# A minibinder at a strand edge of an acyl-CoA thioesterase

The edge of a β-sheet poses a particular chemical problem. Its backbone amides and carbonyls already have partners in water, so a binder must replace those hydrogen bonds while fitting its side chains to the surface on either side. Here the target is an acyl-CoA thioesterase from Sutterellaceae, possibly one domain of a larger protein, and the site is a strand flanked by helical and loop residues. Every structure, and every gain, loss or lack of change in binding, is estimated by computation rather than measured.

The target sequence: MFDGITKFEVQVKPEDLDELNHVNNVVYMRWLEMAAREGSADAGWPTERYFREGLGAWVVRKHWIEYLRDCKLGDIIEVYTWVQEFSVSTSLRRYAMKVNGKLCCVAATEWVYIDLKTRRASELPEQVESCFRIVPADDPRLKELGIARPVRYLPTAMRTTHGA

The starting 72-residue minibinder: NLEMTIIMQQGGEKVLEVDLVWDEKKKDYYAYVYVNESEKPVEEGYLSKLKKKYGVSSVYELVDKLFKKYFY

Computed backbone of the complex, before any changes:
């Protein structure tokens, strides 16, 4: 039974590196999107099921990512993801990545559930929400796995409107 | 208004924020770029023009170029 924490591994390949031999930031972003798809699939909601069931879609409203350590060519990165909370139409998804037992990246995404016909935020269907196992920030498994480091959630309150 | 925000941070001291605001008349996003929580954007413009300026095809590639420009 899915316990709310998805884990998988990726290996750093030559094409993942930029000109400075660092993993390209685009690659990290692709890993976050892959982790979100894997986590939703582990909960029983792969992308194709949303379409098959005539339901909405998740879109990113906010990404936060913090790089802590460089990853090198050939590194095996353990990628973890979990949903920390739902609100009416949003999901706060957390991510952590480890190399050699140490955190190299932490991230969070605020996902918004939208109705595909109206393209507006809509309430999560109960059949979707009930399948996810919420992992709150104080869940002891996060400390046990070494993935409990908080992500600095930068508020954008001072930028709630542009040009006003 | 459809908005999207990307925040990329390294070591707590290098912070890039890119805010995208949909412009229905232009059918394009207008981007505001902030560094280290600046009060004013250090760069702004339509996403299509910024992608052309930096020679990139996606917003994630643009964010990468901007991070390198302002912090490297």
């Amino acid at each position: 039974m899915f316990d709310g924490i998805t884990k998988f591994e990726v290996q750093v390949k030559p094409e993942d590196l930029d000109e400075l031999n660092h993993v390209n930031n685009v690659v990290y972003m692709r890993w976050l999107e892959m982790a979100a798809r894997e986590g939703s699939a582990d909960a029983g909601w792969p992308t194709e099921r949303y379409f098959r069931e005539g339901l909405g879609a998740w879109v990113v409203r906010k990404h936060w990512i913090e790089y802590l350590r460089d990853c090198k060519l050939g590194d095996i990165i353990e990628v973890y993801t979990w949903v920390q909370e739902f609100s009416v139409s949003t999901s706060l998804r957390r991510y952590a990545m480890k190399v050699n037992g140490k955190l190299c990246c932490v991230a969070a995404t605020e996902w918004v559930y939208i109705d595909l016909k109206t393209r507006r935020a809509s309430e999560l269907p109960e059949q979707v929400e009930s399948c996810f196992r919420i992992v709150p920030a104080d869940d002891p498994r996060l400390k046990e796995l070494g993935i409990a480091r908080p992500v600095r959630y930068l508020p954008t309150a001072m930028r709630t409107t542009h040009g006003a | 208004n459809l908005e999207m925000t990307i925040i990329m941070q390294q070591g707590g001291e290098k912070v890039l924020e890119v805010d995208l605001v949909w412009d229905e008349k232009k059918k394009d996003y207008y981007a505001y770029v902030y560094v280290n929580e600046s009060e004013k954007p250090v760069e702004e413009g339509y996403l299509s023009k910024l992608k052309k300026k930096y020679g990139v095809s996606s917003v994630y590639e643009l964010v990468d170029k901007l991070f390198k420009k302002y912090f490297y």

The binder's first strand pairs with the target strand running from V60 to Y67. Its second helix lies by target N25, M29 and E33, and its other strands meet the target's C-terminal loop. Each step makes substitutions in the reference, the best design so far, and is compared with it.

## Step 1: Q9P+E37Q

Binder Q9 makes backbone hydrogen bonds with target I65 and Y67 and rests against E66. Binder E37, in a loop, only grazes target L154 and R159.

Computed binding goes down sharply, and the variant cannot be placed reliably on the target. Proline lacks the amide hydrogen needed for strand pairing, which makes Q9P the likelier cause, although the substitutions are not tested separately.

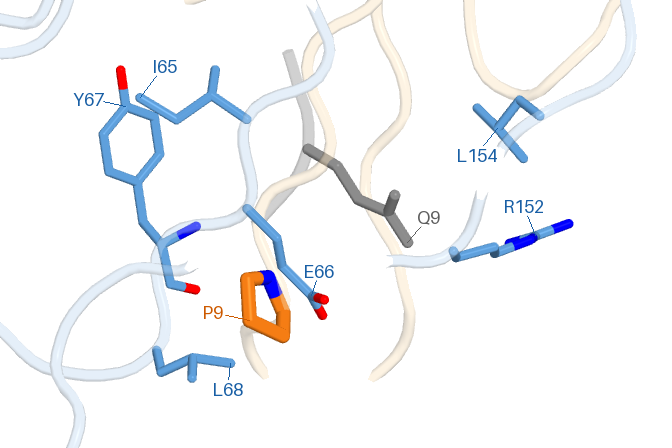
Q9P overlaid on the reference pose near target I65, E66 and Y67, with the old side chain gray, the new one orange and target residues blue. In every panel, a dashed line is a polar contact in that particular model; the text follows the consensus of the predictions, so the two can differ.

## Step 2: D64S+F67Y

Both positions lie in the binder's second helix. D64 sits against target N25 and hydrogen-bonds to it, while F67 just brushes the same residue.

With this pair, computed binding goes up, and the variant becomes the reference. S64 hydrogen-bonds to target N24 and touches V26, while binder Y67 remains marginal. Elsewhere, binder M8 trades target I65 for M29, Q9 reaches target L154, and E61 forms a salt bridge with target R30. A small, neutral serine may let the helix settle better, but the credit belongs to the pair.

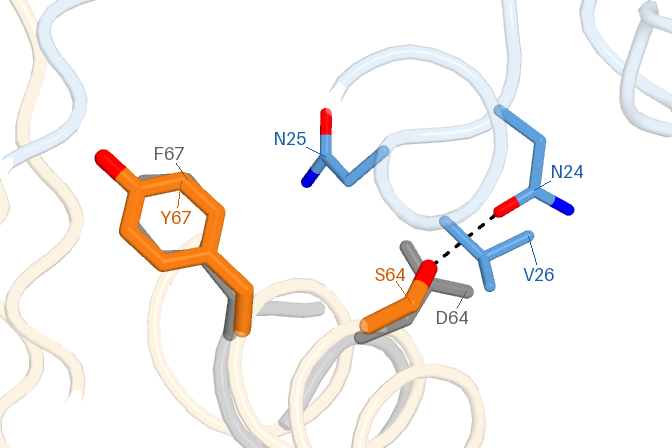
D64S+F67Y beside target N24, N25 and V26.

## Step 3: I7W+M8Y

These neighbours point to opposite faces of the binder's first strand. I7 pairs its backbone with target H63 and I65 and contacts W64 and L154, while M8 lies against target N25, M29 and Y67.

The result is a large fall in computed binding, with no dependable bound arrangement. Rigid aromatic rings may be too bulky to let the strands meet, though either substitution could be responsible.

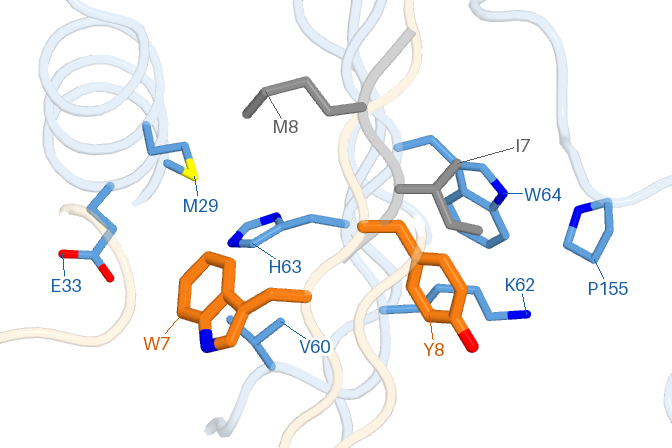
I7W+M8Y overlaid on the reference pose, with target M29, H63, W64 and P155.

## Step 4: E39R+Y60P

Binder E39 is a loop residue at the fringe of target R159. Binder Y60, in the second helix, lies against target M29, E33 and H63 and hydrogen-bonds to E33 and H63.

Computed binding drops steeply. R39 finds no lasting partner, and P60 keeps only M29. Proline removes both the ring and the hydroxyl and may distort the helix, a plausible explanation, though the charge reversal at position 39 could contribute.

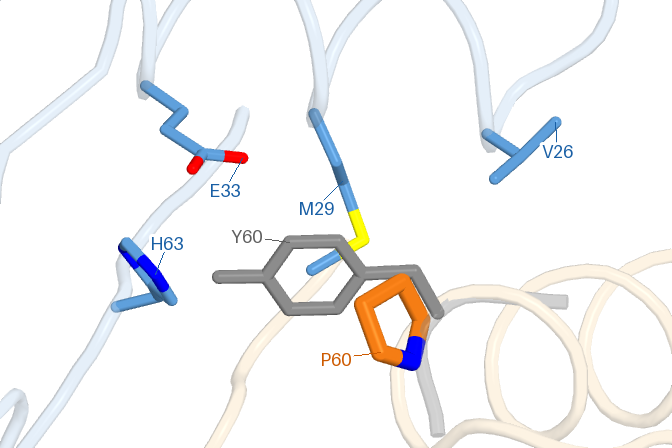
Y60P with target V26, M29, E33 and H63.

## Step 5: Q10R

Binder Q10, at the end of the first strand, makes only glancing contact with target Y67.

Arginine takes computed binding down. Yet R10 lies against target Y67 and forms a salt bridge with D70, so the contacts do not explain the loss. An exposed ion pair may simply fail to repay the cost of shedding water and ordering a long side chain.

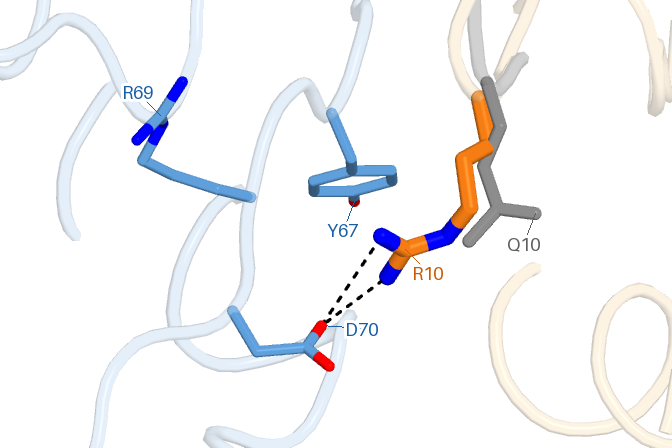
Q10R near target Y67, R69 and D70.

## Step 6: T5L

Binder T5 joins the strand pairing through backbone hydrogen bonds with target R61 and H63, and its side chain touches K62.

Computed binding goes down here. L5 keeps the same contacts, while binder M8 regains target I65 and Q9 loses target L154. Threonine is β-branched and favors an extended backbone, so it may support this strand better than leucine does.

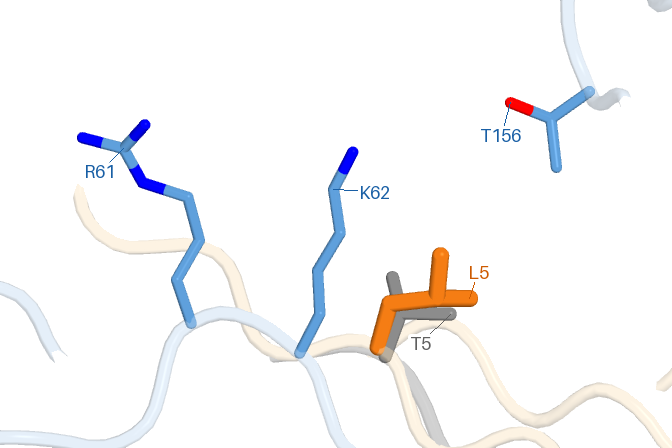
T5L with target R61, K62 and T156.

## Step 7: M4F+I7L

In the binder's first strand, M4 contacts target V60. I7 pairs with target H63 and I65 and sets its side chain against W64 and L154.

Together these substitutions send computed binding far down. F4 adds contact with target R61. L7 keeps the pairing and W64 but loses L154, as does binder Q9, and the salt bridge from binder E61 to target R30 disappears. Isoleucine's shape may fit best between the target's strand and loop, but the phenylalanine cannot be ruled out as the cause.

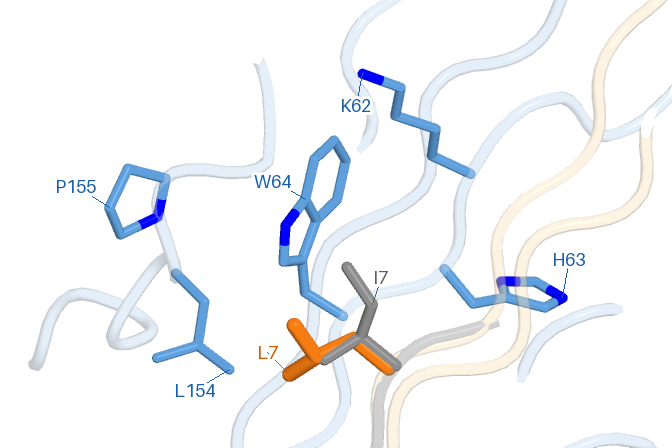
I7L among target H63, W64, L154 and P155.

## Step 8: Y32H

Binder Y32, on the third strand, rests against H162 near the target's C-terminus.

The substitution lowers computed binding. H32 still touches H162 and even hydrogen-bonds to it, but binder D19 loses its own hydrogen bond to H162, and I7 and Q9 let go of target L154. The larger tyrosine ring probably offers the loop a better resting surface.

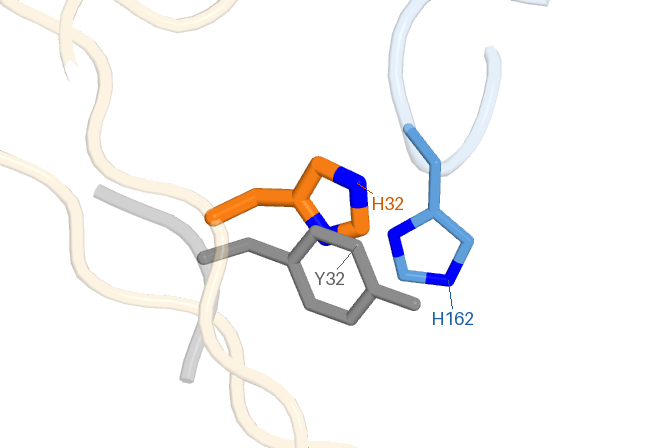
Y32H beside target H162.

## Step 9: Q9V+E17N

Besides pairing with target I65 and Y67, binder Q9 touches E66 and L154 and hydrogen-bonds to the backbone of R152. Binder E17, on the second strand, forms a salt bridge with target R159.

A large decline in computed binding follows. V9 preserves the pairing but cannot bond to R152, and N17 has no persistent contact. The target loop appears to shift, presenting Y153 to binder V9, V15 and E37 as L154 pulls away. Both substitutions remove a polar link to this loop, and either loss could matter.

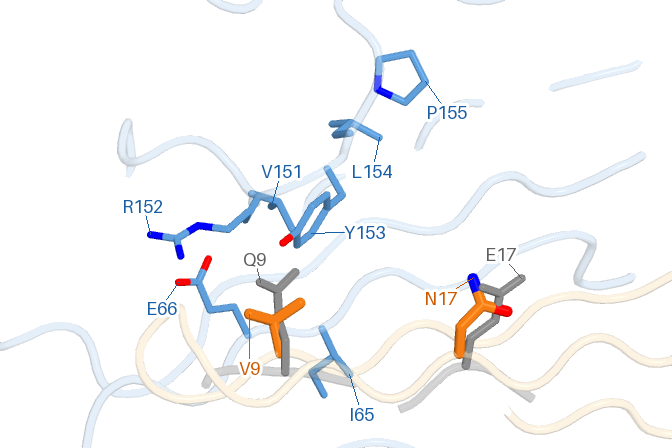
Q9V+E17N with target I65, E66, R152, Y153 and L154.

## Step 10: V63Y

Binder V63, in the second helix, contacts target M29.

With tyrosine in its place, computed binding goes down. Y63 still meets M29, and binder Q9 loses target L154. The larger ring gains no new partner and may crowd the helix, though the contacts give no clear reason.

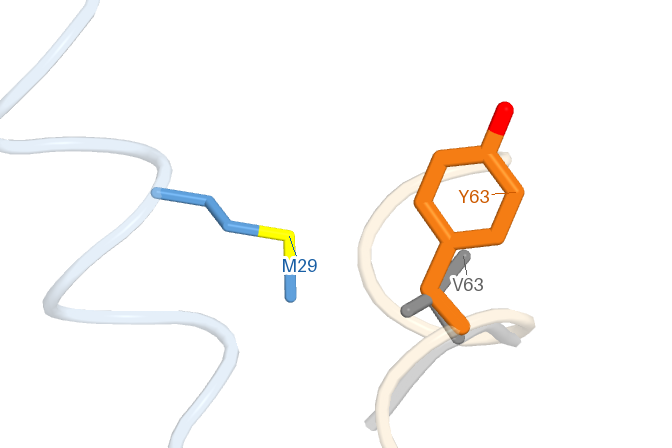
V63Y next to target M29.

## Step 11: V21I

Binder V21, on the second strand, is only just within reach of target H162.

Computed binding goes up, making this variant the reference. I21 now sits firmly against H162, although the salt bridge from binder E61 to target R30 is lost. The extra methylene probably closes a small gap while keeping the β-branching that suits a strand.

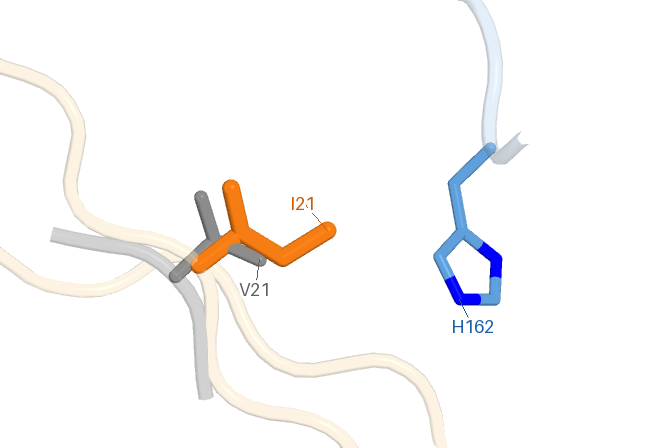
V21I next to target H162.

## Step 12: M8E

In the current reference, binder M8 is surrounded by target N25, M29, I65 and Y67.

Glutamate brings computed binding sharply down. E8 retains only a faint contact with target Y67, binder I7 and Q9 lose target L154, and Q9 loses its bond to R152. A carboxylate is costly to strip of water and probably suits this largely nonpolar patch poorly.

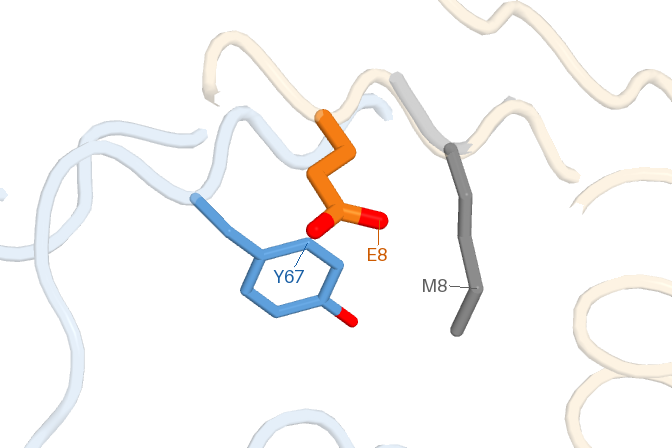
M8E near target Y67, with the reference binder overlaid on the variant's pose.

## Step 13: T5D+G11Y

Binder T5 pairs with target R61 and H63 and touches K62. Binder G11, in the loop after the first strand, makes a backbone hydrogen bond with target Y67.

Computed binding goes down by a wide margin, and no trustworthy complex emerges. Aspartate is a poor strand former, and tyrosine cannot easily adopt the turn conformations open to glycine. Either could disrupt the pairing.

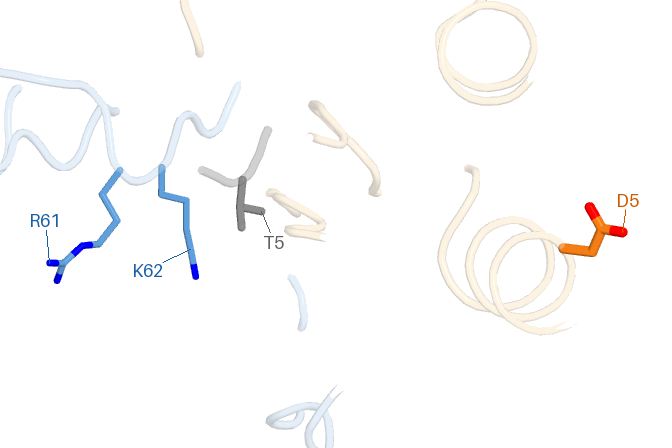
T5D overlaid on the reference pose beside target R61 and K62.

## Step 14: T5L

This substitution now meets a reference carrying I21. Binder T5 again pairs with target R61 and H63 and contacts K62.

The fall in computed binding is large. L5 preserves those contacts and binder S64 picks up target V26, but Q9 loses target L154 and E37 loses a hydrogen bond to the backbone of target T156. Leucine thus fares poorly in both backgrounds, consistent with a preference for threonine, though its own contacts do not explain the size of the loss.

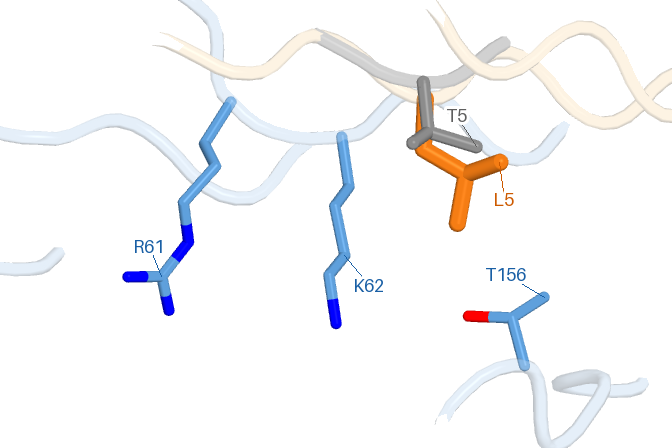
T5L in the I21 background, with target R61, K62 and T156.

## Step 15: L2V+M8E

Binder L2, near the N-terminus, skims target R119. Binder M8 lies among target N25, M29, I65 and Y67.

Computed binding goes down, though less than with M8E alone. V2 touches target H162, and E8 now stays against M29, I65 and Y67, hydrogen-bonding to N25 and Y67. Binder I7, Q9 and V15 all lose target L154. Those hydrogen bonds may partly offset the cost of burying a charge. L2V seems to soften the loss, but it is not tested by itself.

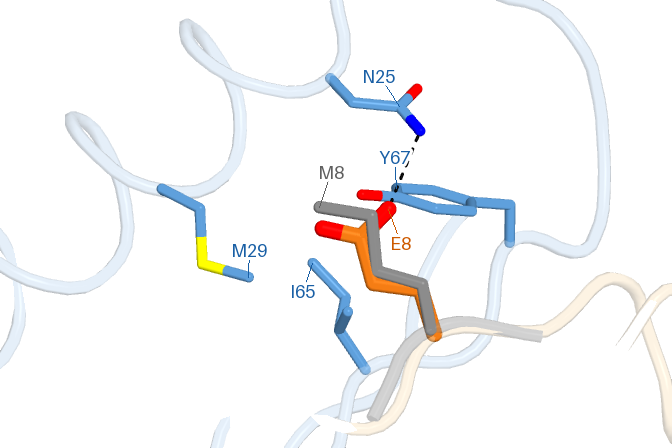
M8E among target N25, M29, I65 and Y67.

## Step 16: Y60M

Binder Y60 contacts target M29, E33 and H63, with hydrogen bonds to E33 and H63.

Methionine causes a steep drop in computed binding. M60 still touches M29 and H63 but loses E33 and the hydrogen bonds, and binder I7, Q9 and E37 lose contacts with the target's C-terminal loop. Since methionine is comfortable in a helix, the loss points to tyrosine's ring and hydroxyl, which proline also lacks.

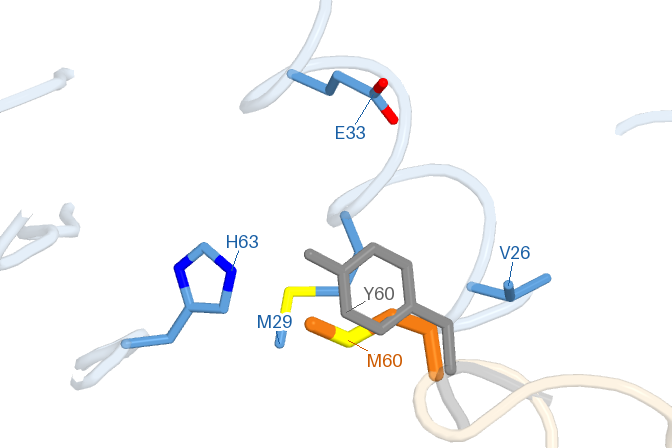
Y60M with target V26, M29, E33 and H63.

## Step 17: V63I+Y67F

In the current reference, binder V63 has no consistent target contact, and binder Y67 lightly brushes target N25.

Computed binding goes far down. Neither new residue alters its own contacts. Binder E17 gains target T156, while Q9 loses target L154, Q10 loses target Y67 and D19 loses its hydrogen bond to target H162. Altered packing within the binder could be responsible, but the contacts cannot say which substitution matters.

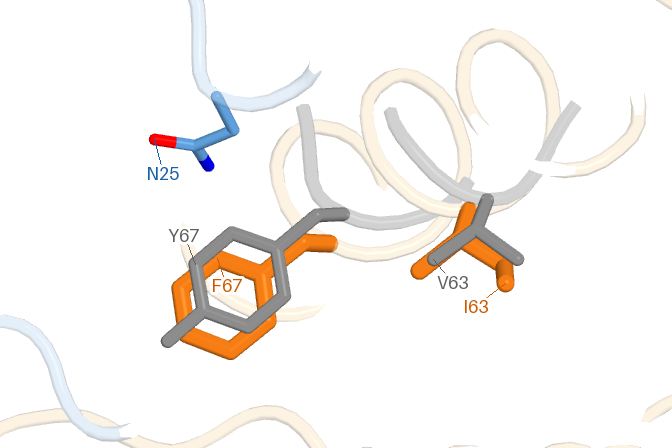
V63I+Y67F near target N25.

## The resulting design

The best design is the reference from step 11, carrying V21I+D64S+F67Y. Its computed binding is far above that of the start, and its interface is predicted with confidence.

The final sequence: NLEMTIIMQQGGEKVLEVDLIWDEKKKDYYAYVYVNESEKPVEEGYLSKLKKKYGVSSVYELVSKLYKKYFY

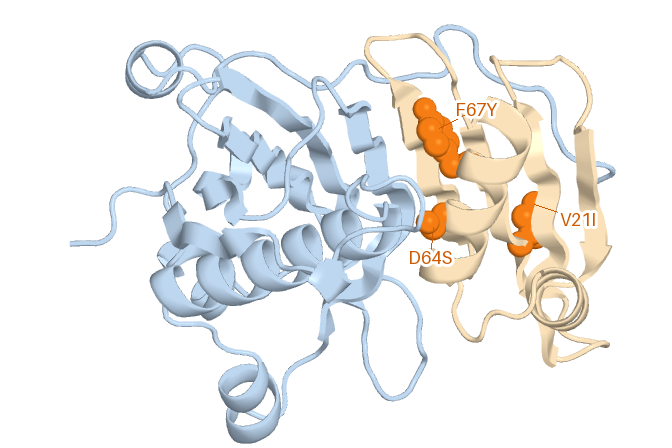
The whole final complex, with the target pale blue, the binder pale orange and side chains that differ from the start as orange spheres.

## What this target asks of a binder

The predictions favor an unbroken binder strand, with T5, I7, Q9 and G11 pairing along target R61 to Y67. They favor threonine at position 5 and flexible, nonpolar methionine at 8. Isoleucine at 7 and glycine at 11 look worth keeping, although each is changed only alongside another residue.

On one flank, binder Y60 supplies a ring and hydroxyl for target M29, E33 and H63, in a helix that does best with V63, S64 and Y67. On the other, the predictions favor holding the target's C-terminal loop: binder I7, Q9 and V15 against L154, Q9 bonded to R152, acidic E17 paired with R159, and I21, Y32 and Y34 around H162.

They disfavor proline in the paired strand or at position 60, a charge at position 8, and bulky aromatics at 63 or at 7 and 8 together. A new salt bridge or hydrogen bond does not guarantee better predicted binding, and the only single substitution that helps is a small nonpolar extension toward target H162.